Reading a minibinder interface, edit by edit

A phenylalanine on one of the target's strands lies at the heart of this site, touched by two of the binder's helices and its opening loop. The target is a bacterial beta/gamma crystallin 'Greek key' domain-containing protein, and our minibinder has 64 residues.

Target sequence: MRRIIYLLLVVAMMTTTITPASASNVHVVGGGNGTCTYDGYHDYFSDVVFASTQVNSGPCSTVKVEAKIKVNGSWTIRSWYGYSGYVERSWGYDDFNWTRHTVWGGPSPAVWKIY

Starting binder: KHKKKPSLEQMMQLMQLFRQGMAAFERDGADGVRRAVQRMSRHDQHQFRLLMAVLRKNAARLGL

Computed backbone of the complex, before any changes:
Amino acid sequence: MRRIIYLLLVVAMMTTTITPASASNVHVVGGGNGTCTYDGYHDYFSDVVFASTQVNSGPCSTVKVEAKIKVNGSWTIRSWYGYSGYVERSWGYDDFNWTRHTVWGGPSPAVWKIY
Amino acid sequence: KHKKKPSLEQMMQLMQLFRQGMAAFERDGADGVRRAVQRMSRHDQHQFRLLMAVLRKNAARLGL
């Protein structure tokens, strides 16, 4: 078990290209609509992106997280819904562009991207 | 479009979180890991979830 877990970590490191230090990415973008406050989050490592959409205050419950990713040579958008004010999902990719986050329950849906 | 590449800082952070998770698991099993993650900052919790997703994907690639 432990040997296999370390092997998985080694594979992750071998599949990763590192950029110079101090590349600070904005990984959290939030907002509010008078009814709720919320934020979206993403980060990536190796060829996996992890993303979430979270309601921080208010009664909003339906949320979505999406990723624009390249898979098998084609760009596509993958998505996942949550119904308790939170959703998270991860995806593997050949290339990654942005995540998009949606929160319903206010006057209109809040929709925004993180690049 | 552009390719997203992690920094050395992120790699070192993920390695540190991996060590923390392994130590917690050795001490108290899966419940130990869960409790350790609960004590992390929101950012570290997200990085830990990313790490687990990466390890899970690599397990699938190797047929494990």
């Amino acid at each position: 078990m432990r040997r296999i877990i370390y092997l998985l970590l080694v594979v992750a490191m071998m599949t990763t290209t590192i950029t110079p230090a101090s590349a600070s990415n904005v990984h959290v973008v939030g907002g509010g609509n008078g009814t709720c406050t919320y934020d979206g989050y993403h980060d990536y490592f190796s060829d996996v992106v992890f993303a979430s959409t979270q309601v921080n205050s208010g009664p909003c419950s339906t949320v979505k997280v999406e990723a624009k990713i390249k898979v098998n040579g084609s760009w596509t958008i993958r998505s996942w819904y949550g119904y308790s004010g939170y959703v998270e999902r991860s995806w593997g990719y050949d290339d990654f562009n942005w995540t998009r986050h949606t929160v319903w329950g206010g006057p209109s849906p809040a929709v925004w991207k993180i690049y | 479009k552009h390719k997203k590449k992690p920094s050395l800082e992120q790699m070192m952070q993920l390695m540190q979180l991996f060590r923390q998770g392994m130590a917690a698991f050795e001490r108290d099993g899966a419940d130990g890991v869960r409790r350790a993650v609960q004590r992390m900052s929101r950012h570290d919790q997200h990085q830990f979830r990313l790490l687990m997703a990466v390890l899970r994907k690599n397990a699938a690639r190797l047929g494990l």

Every structure here is computed, and every effect on binding is judged from those models rather than measured. That phenylalanine is target F45; residues belong to the binder unless we assign them to the target.

1. K4 rests on target Y44, F96 and N97, L50 on the patch around target F45, and L55 and A59 on target L8. Would K4F, L50M, L55W and A59M together change binding? Yes, it is predicted to be far weaker. No reliable pose emerges, so we cannot divide the blame, and we keep the starting design.

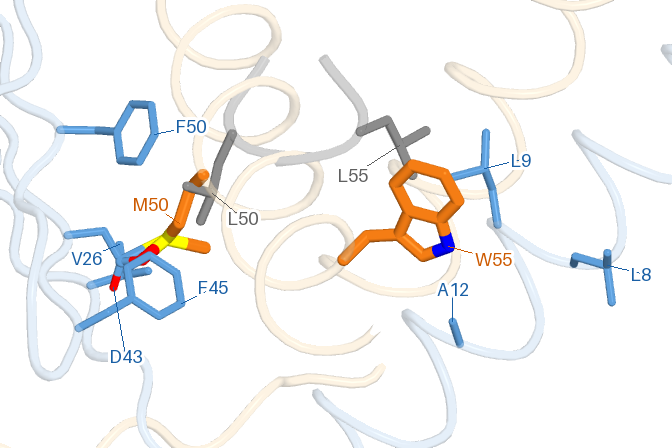
L50M and L55W near target L8, L9, F45 and F50, with old side chains gray, new ones orange and target residues blue. Here and below, any dashes link polar atoms that lie close in one sampled model; some don't hold up in repeat predictions, and the text doesn't count them.

2. L14 touches target F45, E26 and K57 form salt bridges with target R2 and D47 respectively, and L64 grazes target I4. How should we rate L14I, E26D, K57H and L64F for affinity? Positive, the prediction says. I14 and D26 keep their partners, H57 gives up the bridge but stays on target V48, and F64 settles against target I4. That added nonpolar contact may help, though no edit is isolated. All four carry forward.

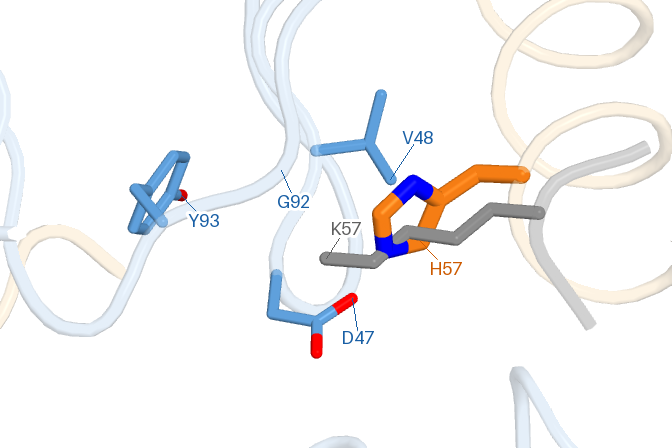
K57H beside target D47, V48 and G92.

3. K3 hydrogen-bonds to the backbone of target D94. If we make K3R, do we lose affinity against the best design so far? Yes, predicted affinity falls steeply. Arginine only brushes that region, and Q47 loses its bond to target Y41. Since the charge is unchanged, the broader tip of arginine may simply fit less well.

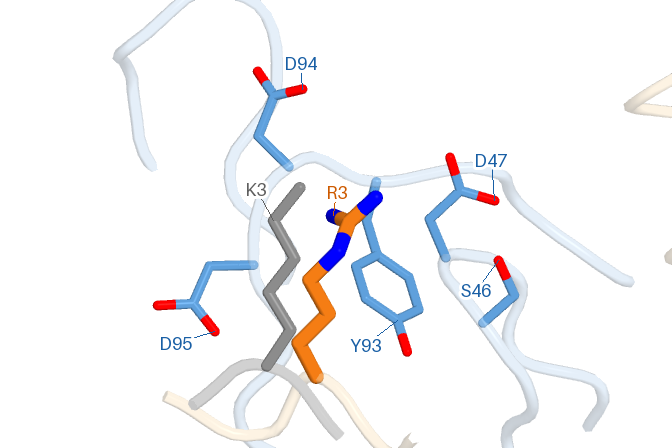
K3R near target S46, D47, Y93 and D94.

4. H43 has no lasting contact with the target. What is the binding outcome of H43D? A large computed reduction. Aspartate finds no partner either, while Q10 loses its bonds to target D43 and Y44. Local contacts do not explain this, although a negative charge might be unwelcome near an acidic target surface.

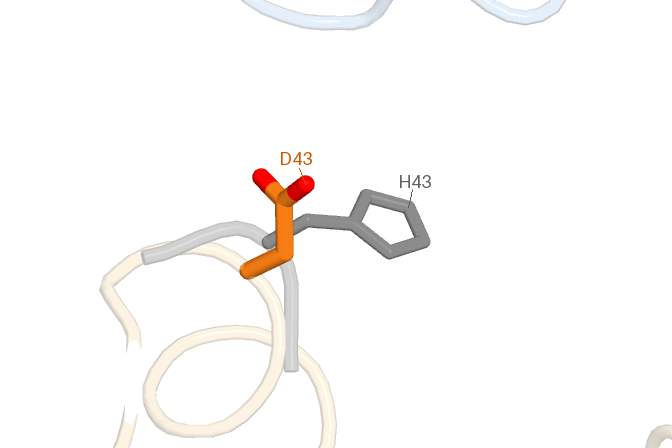
H43D, with no target residue close enough to draw.

5. R49 lies on target F50 and pairs with target E88. Does R49N sacrifice binding strength? Yes, a great deal in the model. Asparagine still touches target F50, but the salt bridge disappears, the pose shifts and P6 loses its backbone bond to target T19. The long, charged side chain probably helps position the binder.

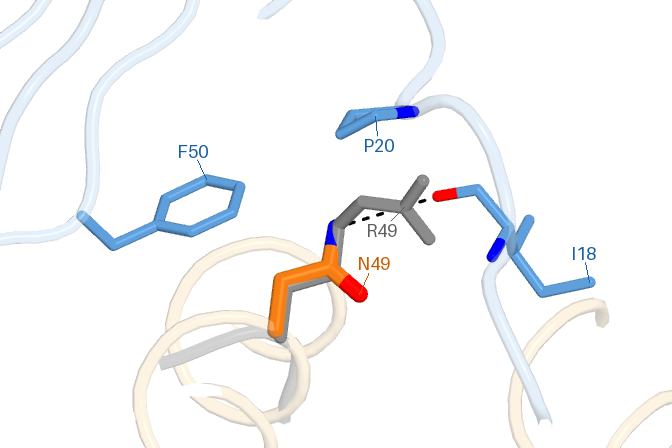
R49N in superimposed binders, with target I18, P20 and F50.

6. Binder L8 touches target I18, L51 grazes target L9, L55 covers target L8 and L9, and R61 pairs with target D47. Would a mutant with L8I, L51Y, L55S and R61Q bind any differently? Yes, much more weakly, by prediction. The binder moves, and of the four only S55 makes a firm contact, with target L9. Lost packing and the lost salt bridge could both contribute.

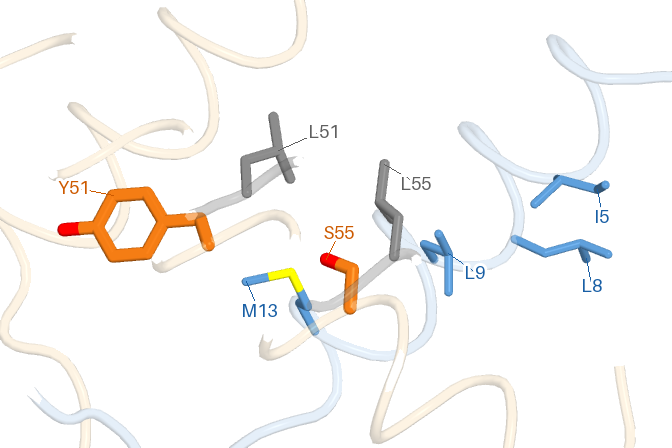
L55S and L51Y near target L8, L9 and M13.

7. D26 and R61 bridge to target R2 and D47, while A53 and R56 skim target S90. Are D26P, A53V, R56D and R61Q positive, negative or null for affinity? Strongly negative, we predict. The model cannot place this mutant with confidence. Removing two salt-bridge partners and putting proline in a helix are plausible causes.

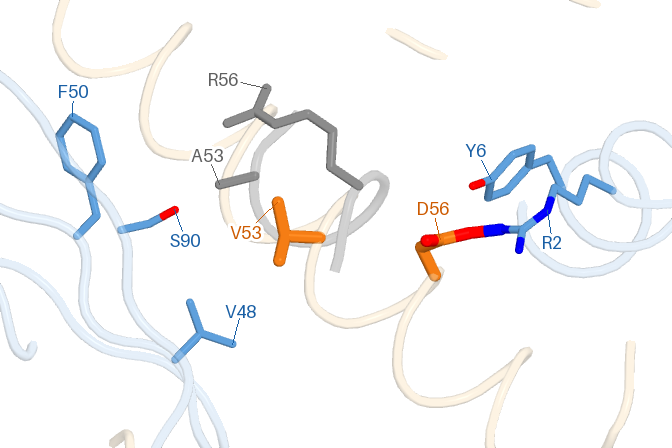
A53V and R56D near target V48, F50 and S90.

8. L50 nestles among target D43, Y44, F45 and F50. If we make L50M alone, do we lose affinity? Yes, computed affinity drops sharply, and no dependable pose remains. Methionine is also hydrophobic, so the patch seems to need the branched shape of leucine as well.

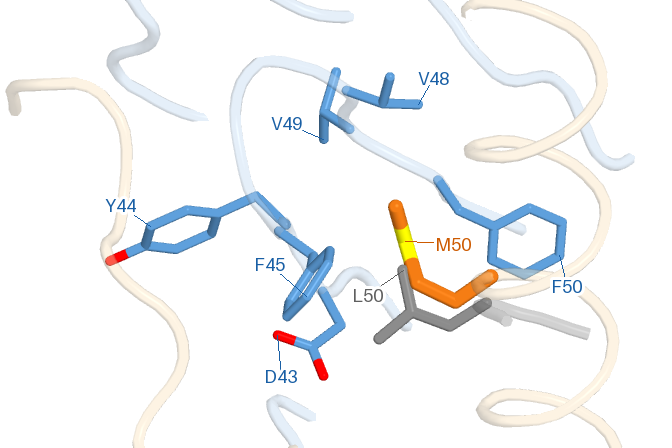
L50M among target D43, Y44, F45 and F50.

9. S7 skims target I18 and T19, M11 and L50 both meet target F45, and F18 lies across target I5, Y6 and L9. What comes of S7W, M11F, F18I and L50R? A large reduction in predicted binding, with no trustworthy arrangement of the chains. A charge in place of L50 is a reasonable suspect, but three other edits accompany it.

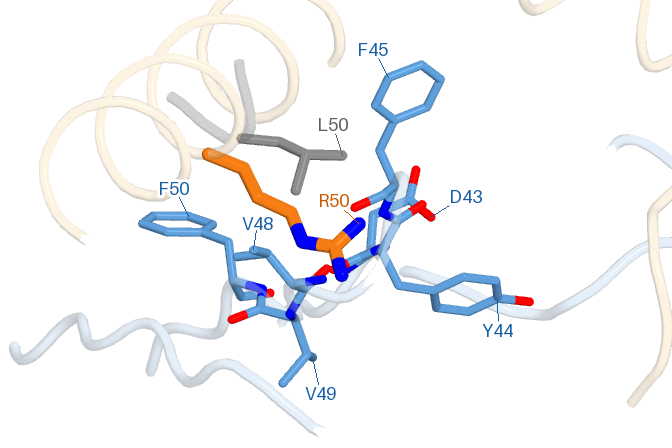
L50R overlaid on the earlier pose, with target D43, F45 and F50.

10. P6 touches target T16 and F45, binder L8 meets target I18, R49 pairs with target E88, and L51 grazes target L9. Do P6V, L8F, R49K and L51P sacrifice strength? Yes, much of the expected strength goes, and the pose becomes uncertain. Perhaps the loop loosens without its proline, or the new proline distorts the third helix.

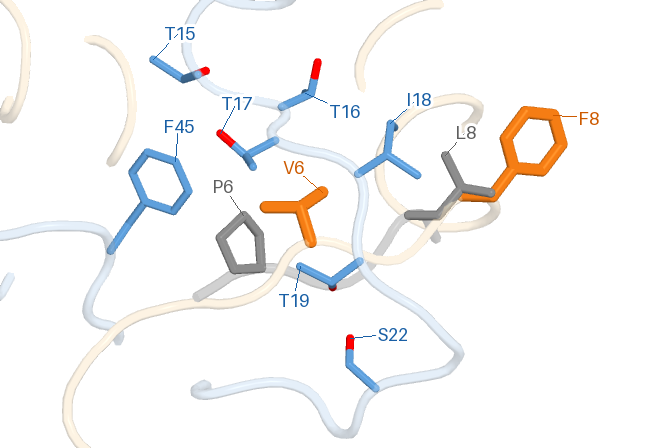
P6V and L8F near target T16, I18, T19 and F45.

11. D26 pairs with target R2, L50 sits by target F45, H57 touches target V48, and A60 has no regular partner. Would D26R, L50F, H57R and A60K alter binding? Yes, modelled binding is far weaker. With no credible pose, we can only suggest crowding at position 50 or repulsion between R26 and target R2.

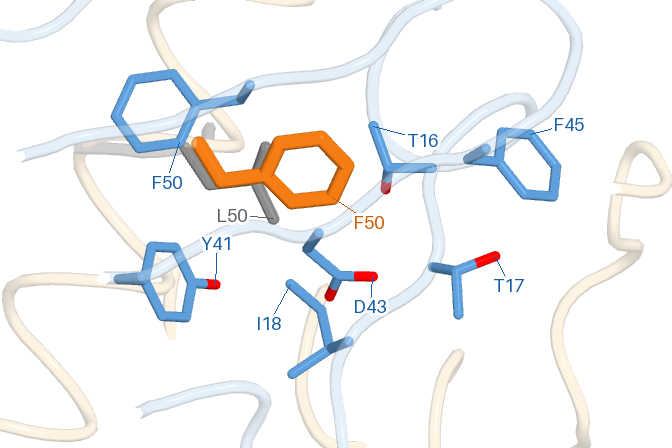
L50F near target Y41, D43, F45 and F50.

12. M11 lies against target M13, T16, I18 and F45. How does M11H rate for affinity? Null, most likely, as the prediction hardly moves. Histidine touches the same four residues, suggesting that this partly polar spot accepts another side chain of similar size. The best design so far keeps methionine.

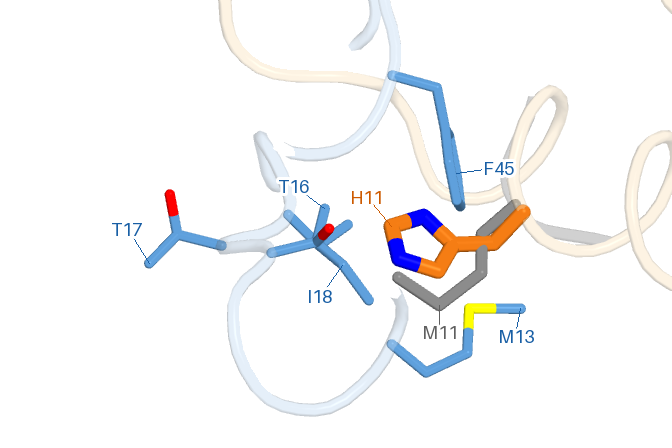
M11H among target M13, T16, I18 and F45.

13. H46 leans on target Y41. If we make H46R, do we lose affinity? No, we gain a great deal, by prediction. Arginine keeps that contact and adds a salt bridge to target D39, while R42 gains a hydrogen bond to target N56. Its length and charge probably let it serve the aromatic ring and the acid at once. This mutant becomes the best design so far.

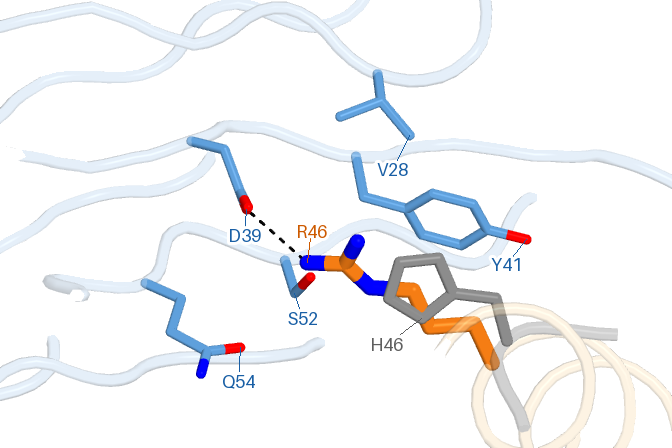
H46R near target D39, Y41 and Q54.

14. L50 still contacts target D43, Y44, F45 and F50. What does L50N do to binding? It brings a large predicted reduction, and the binder finds no convincing placement. A small polar amide is presumably a poor substitute for leucine among aromatic residues.

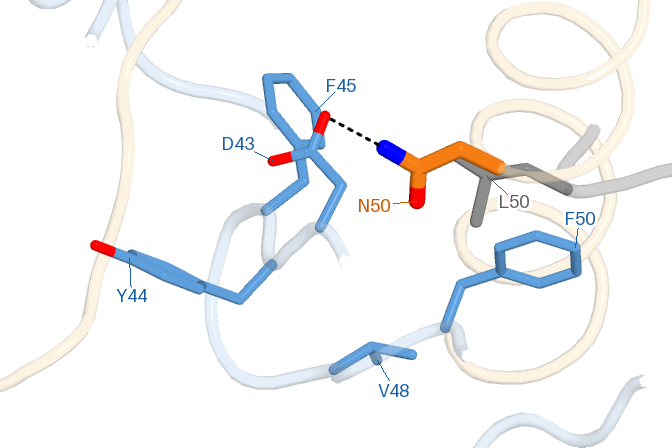
L50N among target D43, Y44, F45 and F50.

15. Binder L8 touches target I18, Q10 bonds to target D43 and Y44, V54 covers target F45, S46 and V48, and A59 meets target L8. Do L8A, Q10M, V54F and A59R cost strength? Yes, heavily in the model. The pose shifts, A8 and R59 lack stable partners, and M10 and F54 lie on target F45. Methionine cannot replace the hydrogen bonds of glutamine, which may be part of the cost.

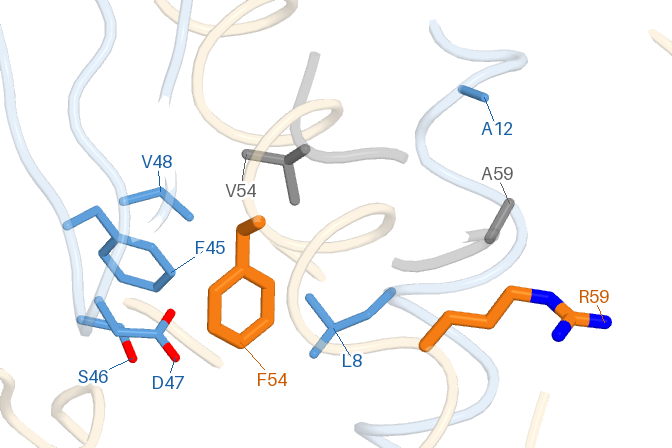
V54F and A59R near target L8, F45 and V48.

16. Q10 bonds to target D43 and Y44, R42 to target D39, Q54 and N56, and H57 to target S90, while V54 rests on target F45. Would Q10K, R42K, V54M and H57S change binding? Yes, it is computed to be much weaker. K10 bridges to target D43 and M54 reaches target A12, but K42 and S57 make only glancing contact. The lost polar bonds may outweigh those gains.

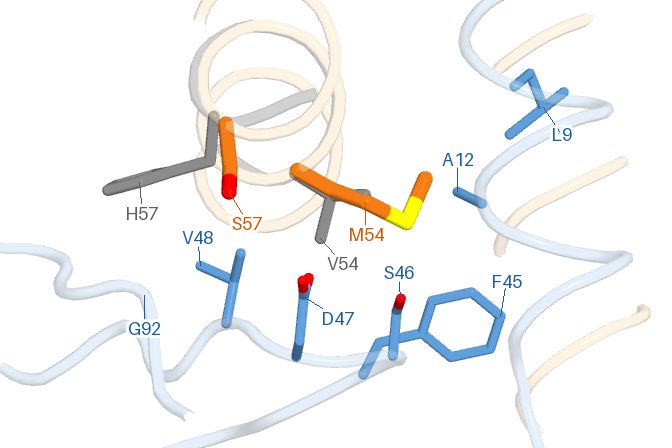
V54M and H57S near target A12, F45, D47 and V48.

17. M15, F18 and A59 line the target's helix, and R42 pairs with target D39. Where do M15L, F18P, R42L and A59E leave affinity? Far lower, we predict. The binder shifts, and none of the new side chains makes more than a faint contact. Swapping an aromatic ring for a helix-breaking proline and removing a salt bridge are both likely burdens.

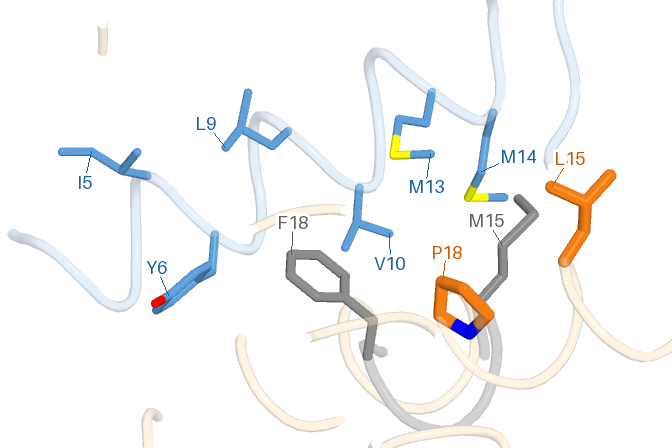
F18P and M15L near target I5, Y6, L9 and M13.

18. L51 only just reaches target L9. If we make L51Y, does affinity suffer? Yes, predicted affinity falls a long way. Tyrosine reaches target F45, but Q10 loses its bond to target D43, and K4 leaves target F96 and N97. The larger ring may unsettle the surrounding interface even as it adds a contact.

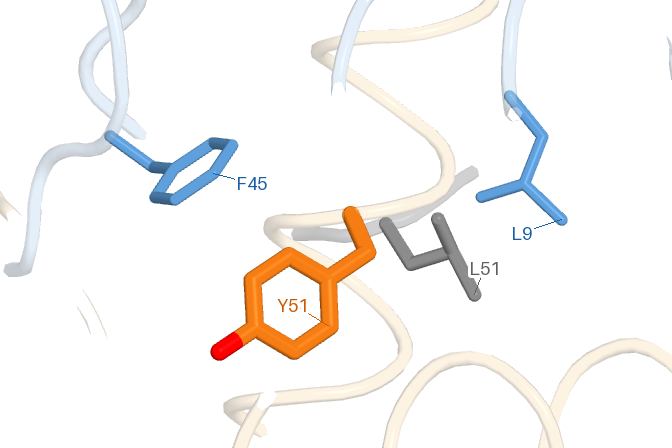
L51Y beside target L9 and F45.

19. H2 has no consistent partner, K5 bonds to target T17, R46 pairs with target D39, and H57 bonds to target S90. What follows from H2K, K5E, R46H and H57R? A large reduction in modelled binding. K2 gains hydrogen bonds, E5 touches target T16 and T17, and R57 pairs with target D47, but H46 makes no salt bridge. Undoing H46R probably explains some of the loss.

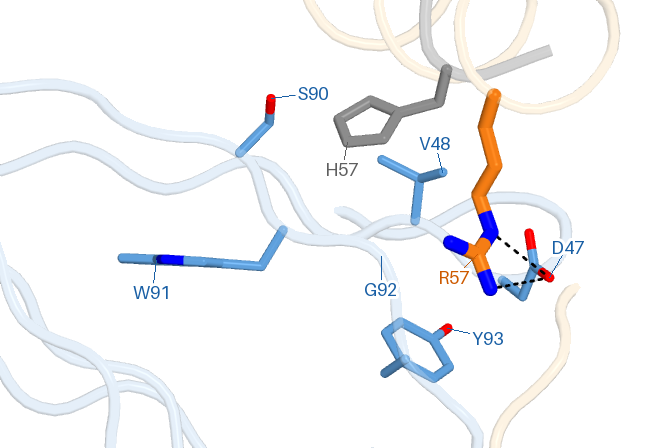
H57R near target D47, V48, S90 and G92.

The best design overall carries L14I, E26D, H46R, K57H and L64F. Its interface is modelled with confidence, and it is predicted to bind far better than the starting design.

Final binder: KHKKKPSLEQMMQIMQLFRQGMAAFDRDGADGVRRAVQRMSRHDQRQFRLLMAVLRHNAARLGF

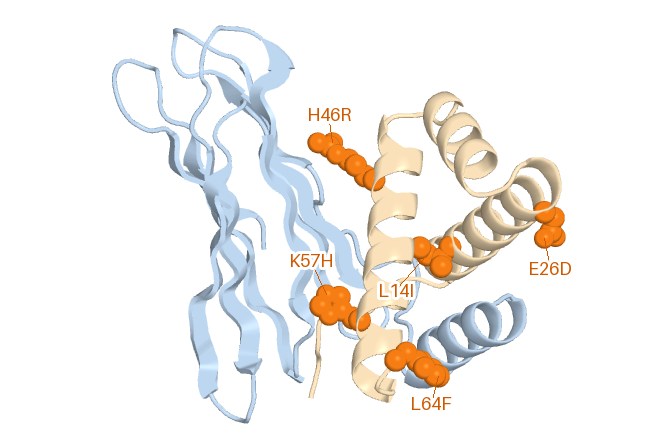
The final complex, with the target pale blue, the binder pale orange and side chains that differ from the start as orange spheres.

So what does this target want? The predictions favor leucine at position 50 against target F45 and F50, where neither methionine nor asparagine substitutes. Around it they favor polar partners for the target's acids: arginine at 46 for target D39 and at 49 for target E88, each supported by a single edit. The modelled contacts also point to R42 at target D39, and to Q10 and Q47 at target D43.

Along the target's helix, the favored design offers nonpolar M15, F18, M22, L55 and F64, though none is tested alone. Its opening loop holds on through K4 and P6, and position 11 accepts methionine or histidine. The predictions argue against arginine at 3, aspartate at 43, tyrosine at 51 and, less directly, proline within the helices.